The binder covers a mostly helical surface of 4-carboxymuconolactone decarboxylase from Sphingomonadaceae, where hydrophobic side chains lie among charged residues and short loops. All structures and binding effects described here come from computational prediction, with no laboratory measurement behind them.

Target sequence: MGEKRDQAMQLLQKMLAPEISAQLAKGPSGPKFAGDLGEMSMNNIFEPLWTNETLDPRTRSLVTVAILIALRATEELEIHFPAAIRNGATLDELEQVIYQASGYAGFPAAHSARQVAIAALERAGMLG

Starting binder, a 63-residue minibinder: SREAELLAAIKSFVRKFAFNDEGDERESDEDAEARRAAMAALIEEFGEDEVADTLFNYVMTRL

Predicted structure:
Amino acid sequence: MGEKRDQAMQLLQKMLAPEISAQLAKGPSGPKFAGDLGEMSMNNIFEPLWTNETLDPRTRSLVTVAILIALRATEELEIHFPAAIRNGATLDELEQVIYQASGYAGFPAAHSARQVAIAALERAGMLG
Amino acid sequence: SREAELLAAIKSFVRKFAFNDEGDERESDEDAEARRAAMAALIEEFGEDEVADTLFNYVMTRL
């Protein structure tokens, strides 16, 4: 329960406001329908992938954003555009990911991603 | 329902505050105080265990 979990939490603490990371450290506390998904995400995404330095967090965020654009996962994009900035991506790099996606995932997906990015980055104070 | 109200409040909190840069010059003292007060208000209204659980599951499945 230890070293990989602690490493994952340290990465999340750098991405997220302290009030959120403090609550995440408490973990889930009760049964809910399909309630294991959060812990499965910690165990299968953050612990093994985000902690692996072969791709740094910036690069992992750029890859993740591109995948989510292609999936049309707009709710996840609301979170991952600002998270990418916290992980060291630049606005210019995210713009280029959107343009790359227009060619490989289609213009409607890229347009939706642009709209989500503008709203999410403005709310986070990261535009302008 | 109370569960739906909590989730909506958590989504709103995350949208507004989750990526504020700790120690970043862009976040004013007023914004940091608002973030702390908003979390305290969620805990007061919904209970610390329920807030922690819902926030964990929301963030872990969307991030």

Each trial makes replacements in the reference, the best binder so far, and is compared with it.

Trial 1. Binder Phe19, in a loop, rests on target Leu16, Ile79, Pro82, Ala83 and Arg86, while binder Arg26 grazes Met126. Is F19Y+R26S favourable or unfavourable for binding?

Prediction: Unfavourable. Tyr19 hydrogen-bonds to the target's Ile79 backbone but leaves Leu16, and Ser26 makes no lasting contact. The hydroxyl may displace the ring from its hydrophobic seat.

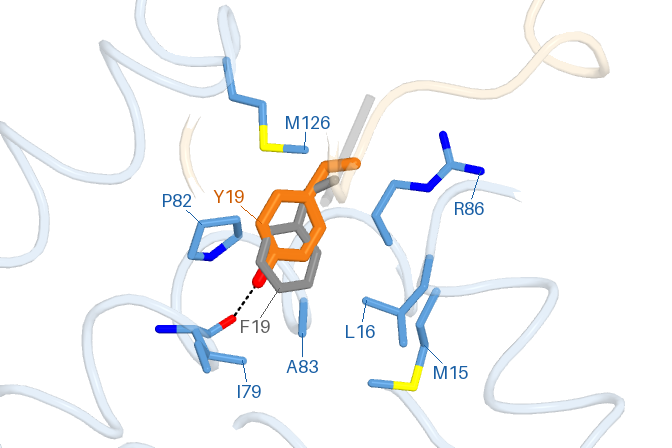
F19Y beside target Leu16, Ile79 and Arg86, with the old side chain gray, the new one orange and target residues blue. Throughout, dashed lines are the polar contacts of just the one model drawn; the text counts only contacts that most of the models share.

Trial 2. Binder Arg15 and Arg35 form salt bridges with target Glu78 and Glu19, and binder Ala18 shares a backbone hydrogen bond with target Ala17. Is the R15M+A18E+R35M variant going to bind worse?

Prediction: Yes, far worse. No reliable complex emerges. Methionine can form neither salt bridge, a plausible cause.

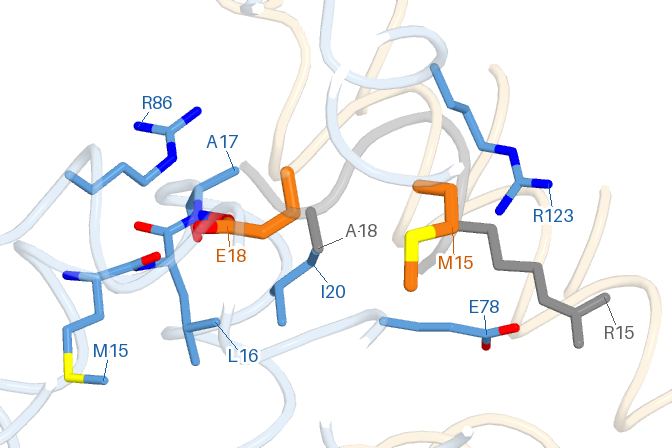
A18E and R15M near target Ala17, Glu78 and Arg123.

Trial 3. Binder Phe13 touches target Ile20. In the binder's third helix, Asn57 skims Gly35 and Gly38, and Met60 lies against Leu12, Leu24, Gly38, Met42 and Phe46. Would you expect F13Y+N57Q+M60L to loosen the hold?

Prediction: No, it tightens it. Tyr13 stays on Ile20, Leu60 keeps those partners except Leu12, and Gln57 hydrogen-bonds to both glycine backbones. Glutamine's reach and leucine's compact shape may both help. This variant becomes the reference.

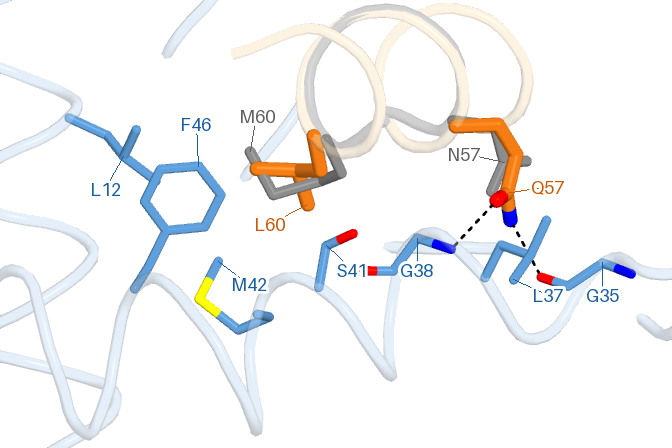
M60L and N57Q with target Gly35, Gly38, Met42 and Phe46.

Trial 4. Binder Met39, in the second helix, touches target Glu19 and Gln23; binder Tyr58 hydrogen-bonds to Glu75 and leans on Ile79. Would M39H+Y58H hurt the grip?

Prediction: Yes, it would weaken binding. His39 retains only Glu19, and His58 hardly reaches Ile79. Histidine seems too short to do tyrosine's two jobs.

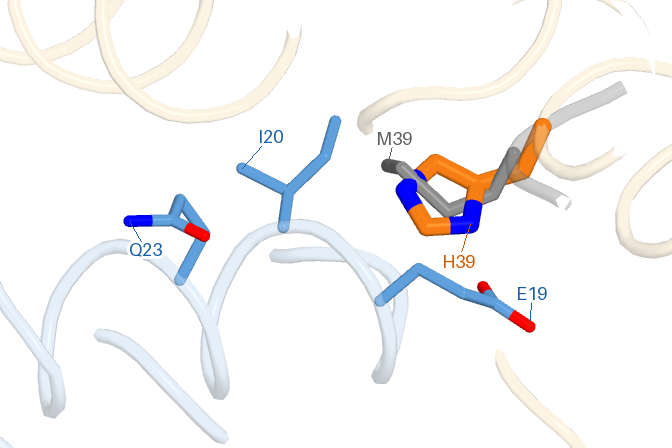
M39H beside target Glu19, Ile20 and Gln23.

Trial 5. Besides Met39 on target Glu19 and Gln23, this trial changes binder Asp49, on Ser29, and the terminal Leu63, nestled among Met15, Leu16, Phe46, Ile79 and His80. How does M39K+D49N+L63M change affinity?

Prediction: It probably lowers it. Lys39 pairs with Glu19, but binder Arg35 loses its packing there. Asn49 stays on Ser29, and Met63 no longer packs against His80. The new salt bridge may merely compete with an existing partner.

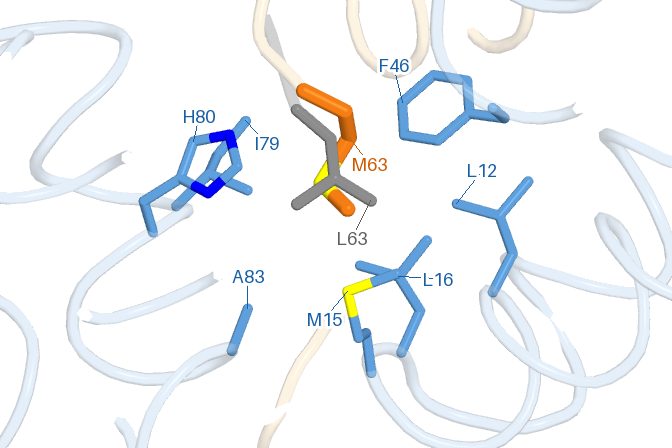
L63M among target Met15, Leu16, Phe46, Ile79 and His80.

Trial 6. Binder Glu22 and Arg36 lie near target Glu19, and binder Ala52 sits against Lys26. Assume E22K+R36Y+A52L is introduced. Does binding drop?

Prediction: Yes, sharply. Lys22 and Tyr36 make only glancing contacts, Leu52 meets Gln23 instead, and binder Glu48 also stops packing on Lys26. The larger leucine may disturb a close fit.

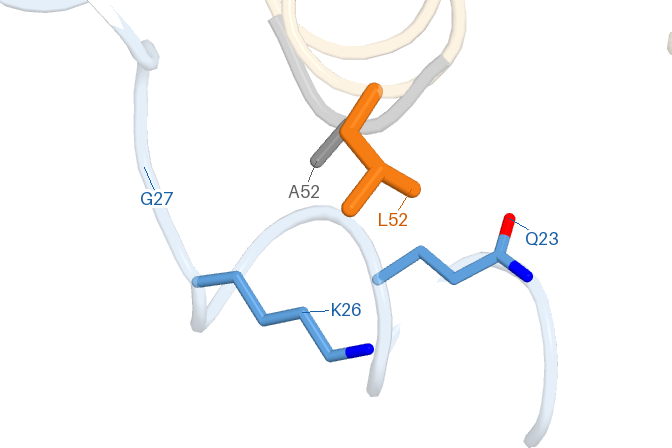
A52L beside target Gln23, Lys26 and Gly27.

Trial 7. Binder Lys11, in the first helix, pairs with target Glu75, and binder Leu60 occupies the Leu24, Met42 and Phe46 pocket. Is K11P+L60R favourable or unfavourable?

Prediction: Strongly unfavourable. The model cannot place the binder with confidence. Proline disrupts helices and arginine brings charge into a greasy pocket, so either could be responsible.

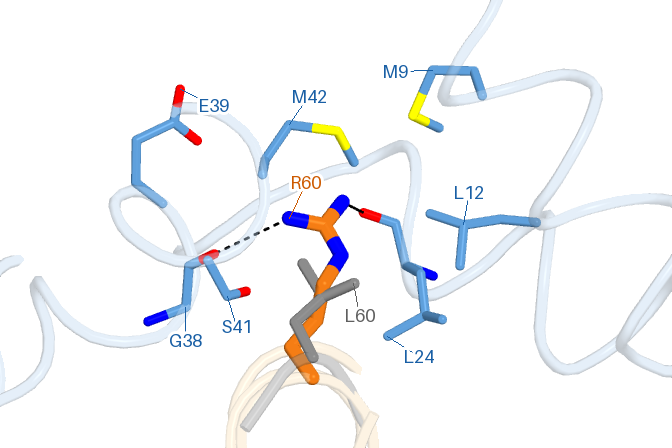
L60R near target Leu12, Leu24 and Met42.

Trial 8. Binder Asp49 touches target Ser29, Gln57 bonds to the target's Gly35 and Gly38 backbones, and Leu63 fills the hollow by Phe46. Is the D49E+Q57T+L63Y variant going to bind worse?

Prediction: Yes, much worse. Glu49 gains a hydrogen bond to Ser29 and Tyr63 adds target Leu12, but Thr57 loses both backbone bonds. That loss, or crowding by tyrosine, may outweigh the gains.

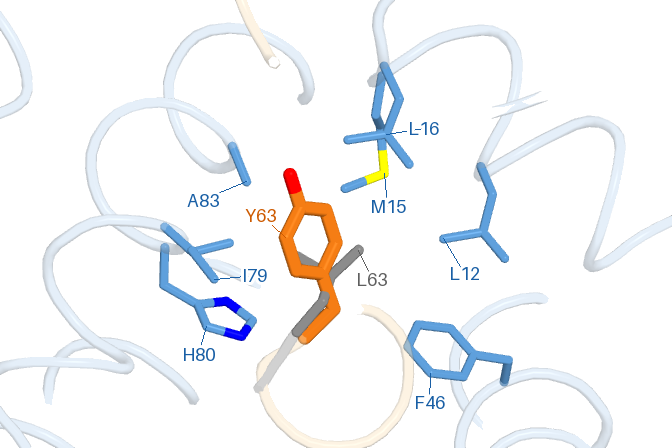
L63Y among target Leu12, Met15, Phe46 and His80.

Trial 9. Binder Arg26 bonds to the target's Ala124 backbone and touches Met126. Binder Leu42 has no lasting target contact, and Ile43 only brushes Gln23. Would you expect R26P+L42I+I43L to loosen the hold?

Prediction: No, the hold is about the same, and the reference stays. Pro26 gives up arginine's contacts, suggesting that they matter little, while the other two remain peripheral.

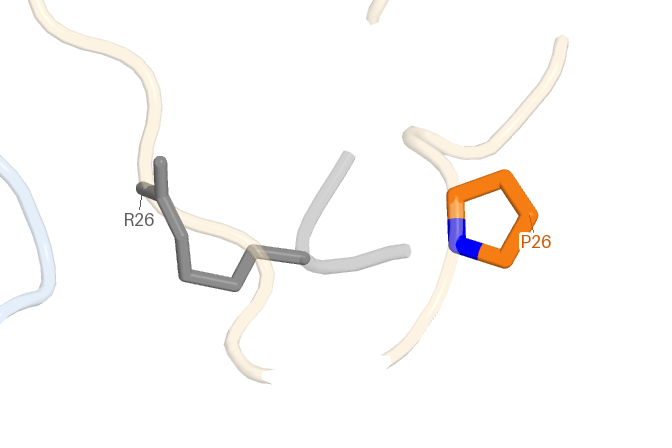
R26P, with the old binder laid onto the new pose and no target residue close enough to draw.

Trial 10. Binder Glu22 lies near the like-charged target Glu19. Binder Leu60 fills its pocket and hydrogen-bonds through its backbone to Ser41. Would E22R+L60I hurt the grip?

Prediction: Yes, it would weaken binding. Arg22 meets another like charge, target Arg86, and Ile60 keeps the packing but loses the Ser41 bond. Repulsion or isoleucine's branching near the backbone could explain it.

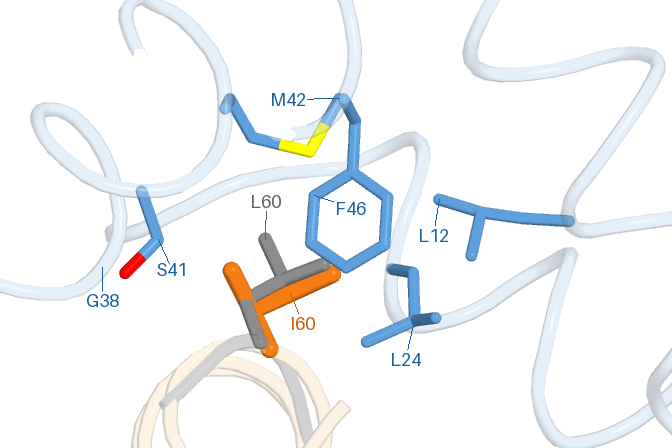
L60I with target Leu24, Ser41, Met42 and Phe46.

Trial 11. Binder Arg26 touches target Ala124 and Met126, while binder Leu60 and Leu63 both pack against Phe46 and its neighbours. How does R26M+L60H+L63R change affinity?

Prediction: It probably lowers it greatly. No dependable pose is found. Since position 26 tolerates proline, the polar groups entering the hydrophobic patch are the likelier cause.

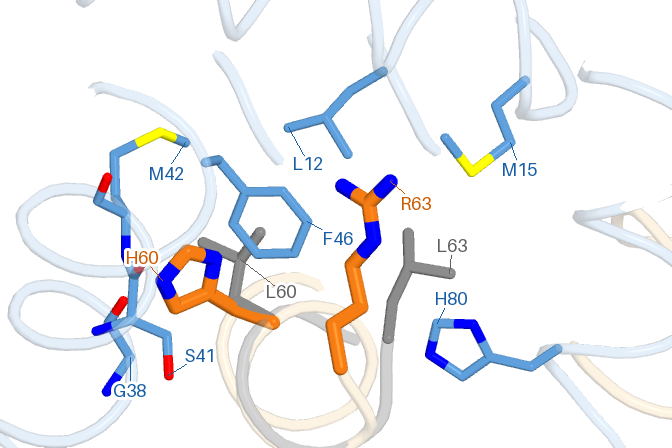
L60H and L63R near target Met15, Met42 and Phe46, with the variant laid onto the earlier design's pose.

Trial 12. Binder Ala18 bonds to the target's Ala17 backbone, Val51 grazes Gln23, and Arg62 forms salt bridges with Glu75 and Glu76 while touching Ile79. Assume A18M+V51N+R62A is introduced. Does binding drop?

Prediction: Yes, steeply. The complex is too uncertain to read. Alanine presumably leaves the two glutamates uncovered, though the other replacements could also disturb the binder's shape.

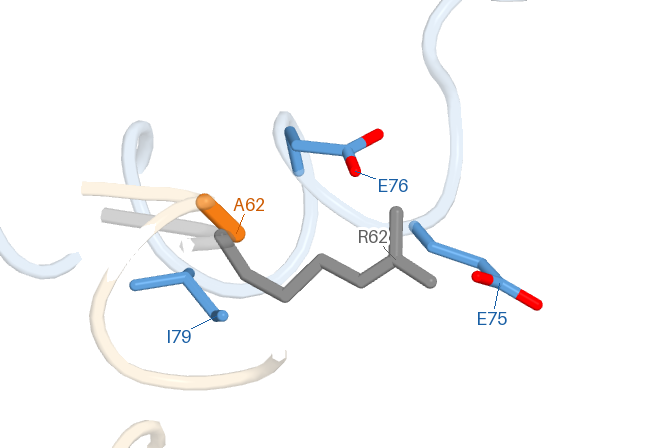
R62A beside target Glu75, Glu76 and Ile79.

Trial 13. Binder Gly23, in a loop, has no lasting target contact, and binder Arg62 pairs with target Glu75 and Glu76. Is G23D+R62H favourable or unfavourable?

Prediction: Favourable. Asp23 stays clear of the target. His62 lies against both glutamates and keeps the backbone bond to target His80, so the salt bridges appear dispensable. The contacts do not explain the gain. This variant becomes the reference.

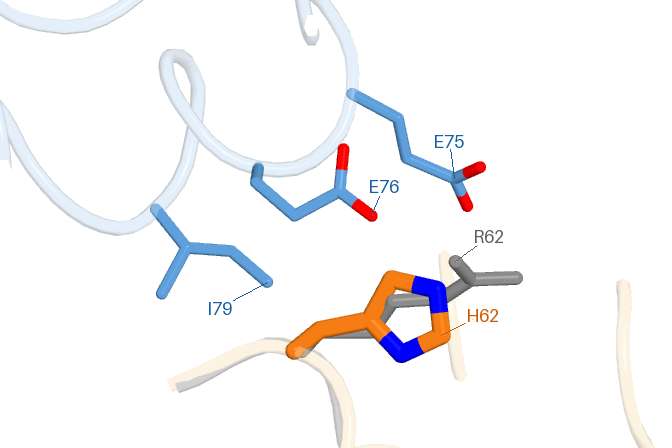
R62H beside target Glu75, Glu76 and Ile79.

Trial 14. Binder Lys11, Asp21 and Arg35 form salt bridges with target Glu75, Arg86 and Glu19, respectively. Is the K11G+D21Y+R35N variant going to bind worse?

Prediction: Yes, far worse. Gly11 loses contact, Tyr21 lies on target Ala17 and Pro18, and Asn35 hydrogen-bonds to Glu19. Losing three charge pairs together is probably costly, and glycine may also loosen the helix.

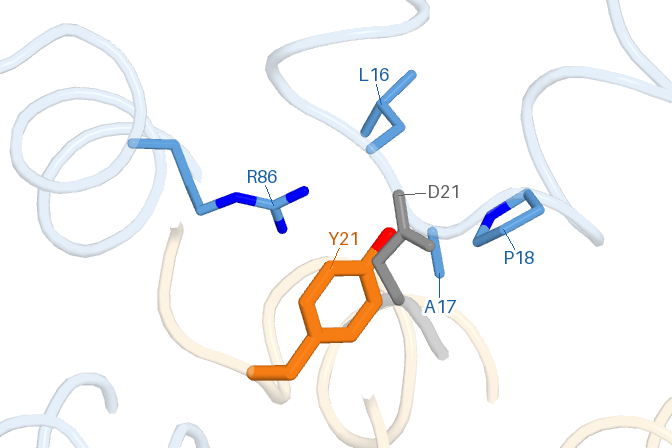
D21Y near target Ala17, Pro18 and Arg86, with the old binder laid onto the new pose.

Trial 15. Binder Lys16 skims target Arg123, Asp21 touches Pro18 and pairs with Arg86, and binder Ala38 makes no lasting contact. Would you expect K16R+D21N+A38T to loosen the hold?

Prediction: No, it tightens it. Asn21 hydrogen-bonds to Arg86, while Arg16 and Thr38 remain peripheral. Binder Phe19 gains target Met15 and Ala52 gains Gln23, so a subtle settling of the interface may be the benefit. This variant becomes the reference.

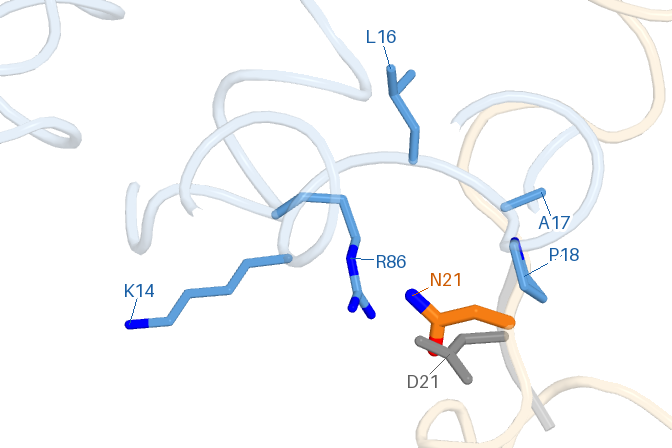
D21N near target Ala17, Pro18 and Arg86.

Trial 16. Binder Lys11 and Arg35 pair with target Glu75 and Glu19. Binder Asp53 hydrogen-bonds to Ser29 and touches Pro28 and Lys32 in a target loop. Would K11Y+R35K+D53K hurt the grip?

Prediction: Yes, it would weaken binding greatly. Tyr11 bonds to target Glu78 instead, and Lys35 preserves its salt bridge. Lys53 loses the Ser29 hydrogen bonds, and its charge probably suits the neighbourhood of Lys32 poorly.

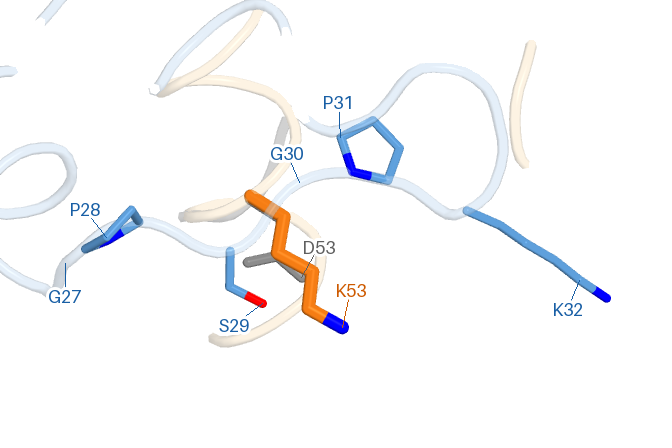
D53K beside target Pro28, Ser29 and Lys32.

Trial 17. Binder Tyr13 rests on target Ile20, Asn20 of the binder brushes Ala17 and Pro18, and Leu60 sits in its pocket. How does Y13F+N20E+L60F change affinity?

Prediction: It probably lowers it substantially. Phe13 and Glu20 change few contacts. Phe60 adds target Leu12, but binder Tyr58 loses its Glu75 bond and Leu63 leaves Leu16. The ring may be bulky enough to shift its neighbours.

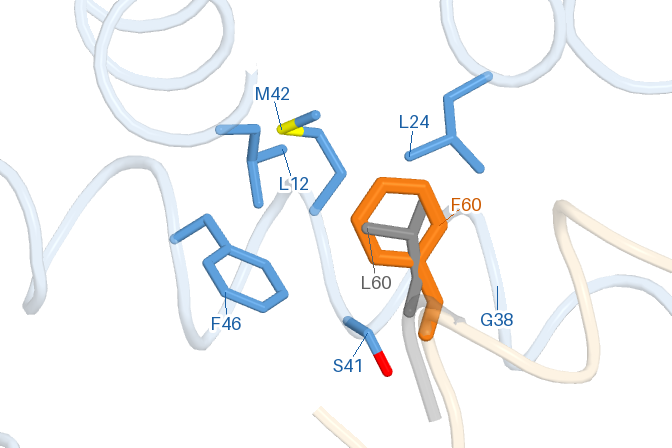
L60F among target Leu12, Leu24, Met42 and Phe46.

Trial 18. Binder Arg16 grazes target Arg123, Phe19 spans the patch from Met15 to Arg86, and His62 touches Glu75, Glu76 and Ile79 and bonds to His80. Assume R16Q+F19N+H62Y is introduced. Does binding drop?

Prediction: Yes, heavily. Gln16 stays marginal, and Asn19 bonds to the Met15 backbone but packs only against Pro82. Tyr62 bonds to Glu75 but loses Ile79 and His80, while binder Tyr58 loses Glu75 and Ile79. The new polar bonds seem poor compensation for the lost packing.

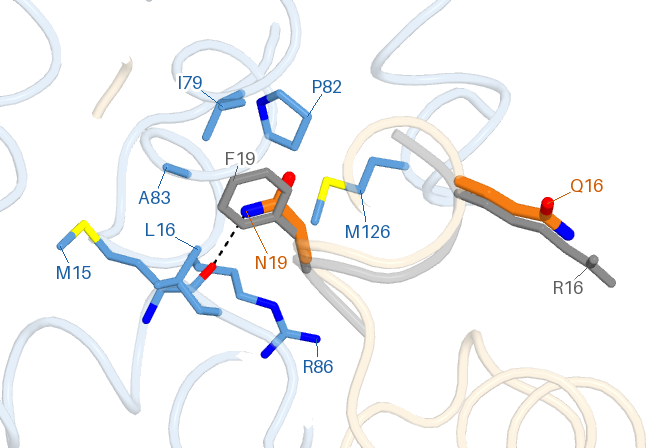
F19N and R16Q, with target Met15, Leu16, Ile79 and Pro82.

Trial 19. Binder Glu48 lies against target Lys26, and binder Gln57 bonds to the Gly38 backbone. Is E48K+Q57M favourable or unfavourable?

Prediction: Unfavourable. Lys48 scarcely touches Lys26, plausibly through repulsion. Met57 packs against target Gly35 and Leu37 but cannot supply glutamine's hydrogen bond.

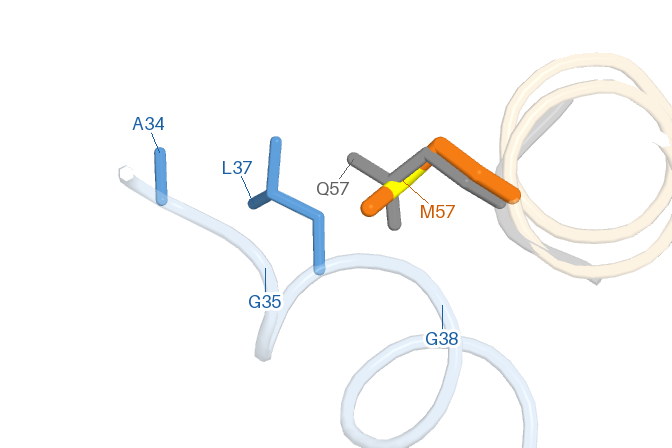
Q57M beside target Gly35, Leu37 and Gly38.

The best design is the trial 15 variant, which carries F13Y+K16R+D21N+G23D+A38T+N57Q+M60L+R62H. It is predicted to bind far better than the starting binder, with a confidently modelled interface.

Final binder: SREAELLAAIKSYVRRFAFNNEDDERESDEDAEARRATMAALIEEFGEDEVADTLFQYVLTHL

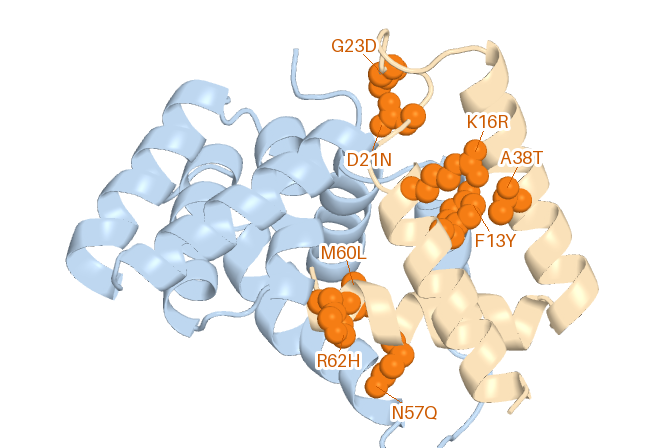
The final complex, with the target pale blue, the binder pale orange and side chains that differ from the start as orange spheres.

Because the replacements came in groups, the preferences at single positions are inferences. The predictions favor a hydrophobic centre: binder Leu60 and Leu63 around target Phe46, and Phe19 across Leu16, Ile79 and Pro82. Binder Leu55, Phe56 and Val59, never varied, extend this cover over target Ile20 and Leu24.

Around that centre, they favor polar side chains with the right reach: binder Gln57 for the Gly38 backbone, Tyr58 for Glu75, His62 against Glu75 and Glu76, and Asn21 for Arg86. Positive charges at binder positions 11, 15 and 35 suit target Glu75, Glu78 and Glu19. Acidic side chains at 48 and 53 suit the stretch from target Lys26 to Lys32, with a small residue at binder position 52.

The predictions argue against charged or aromatic side chains at 60 and 63, against positive charges facing the target's lysines, and against trading a well-seated hydrophobic side chain for an extra hydrogen bond.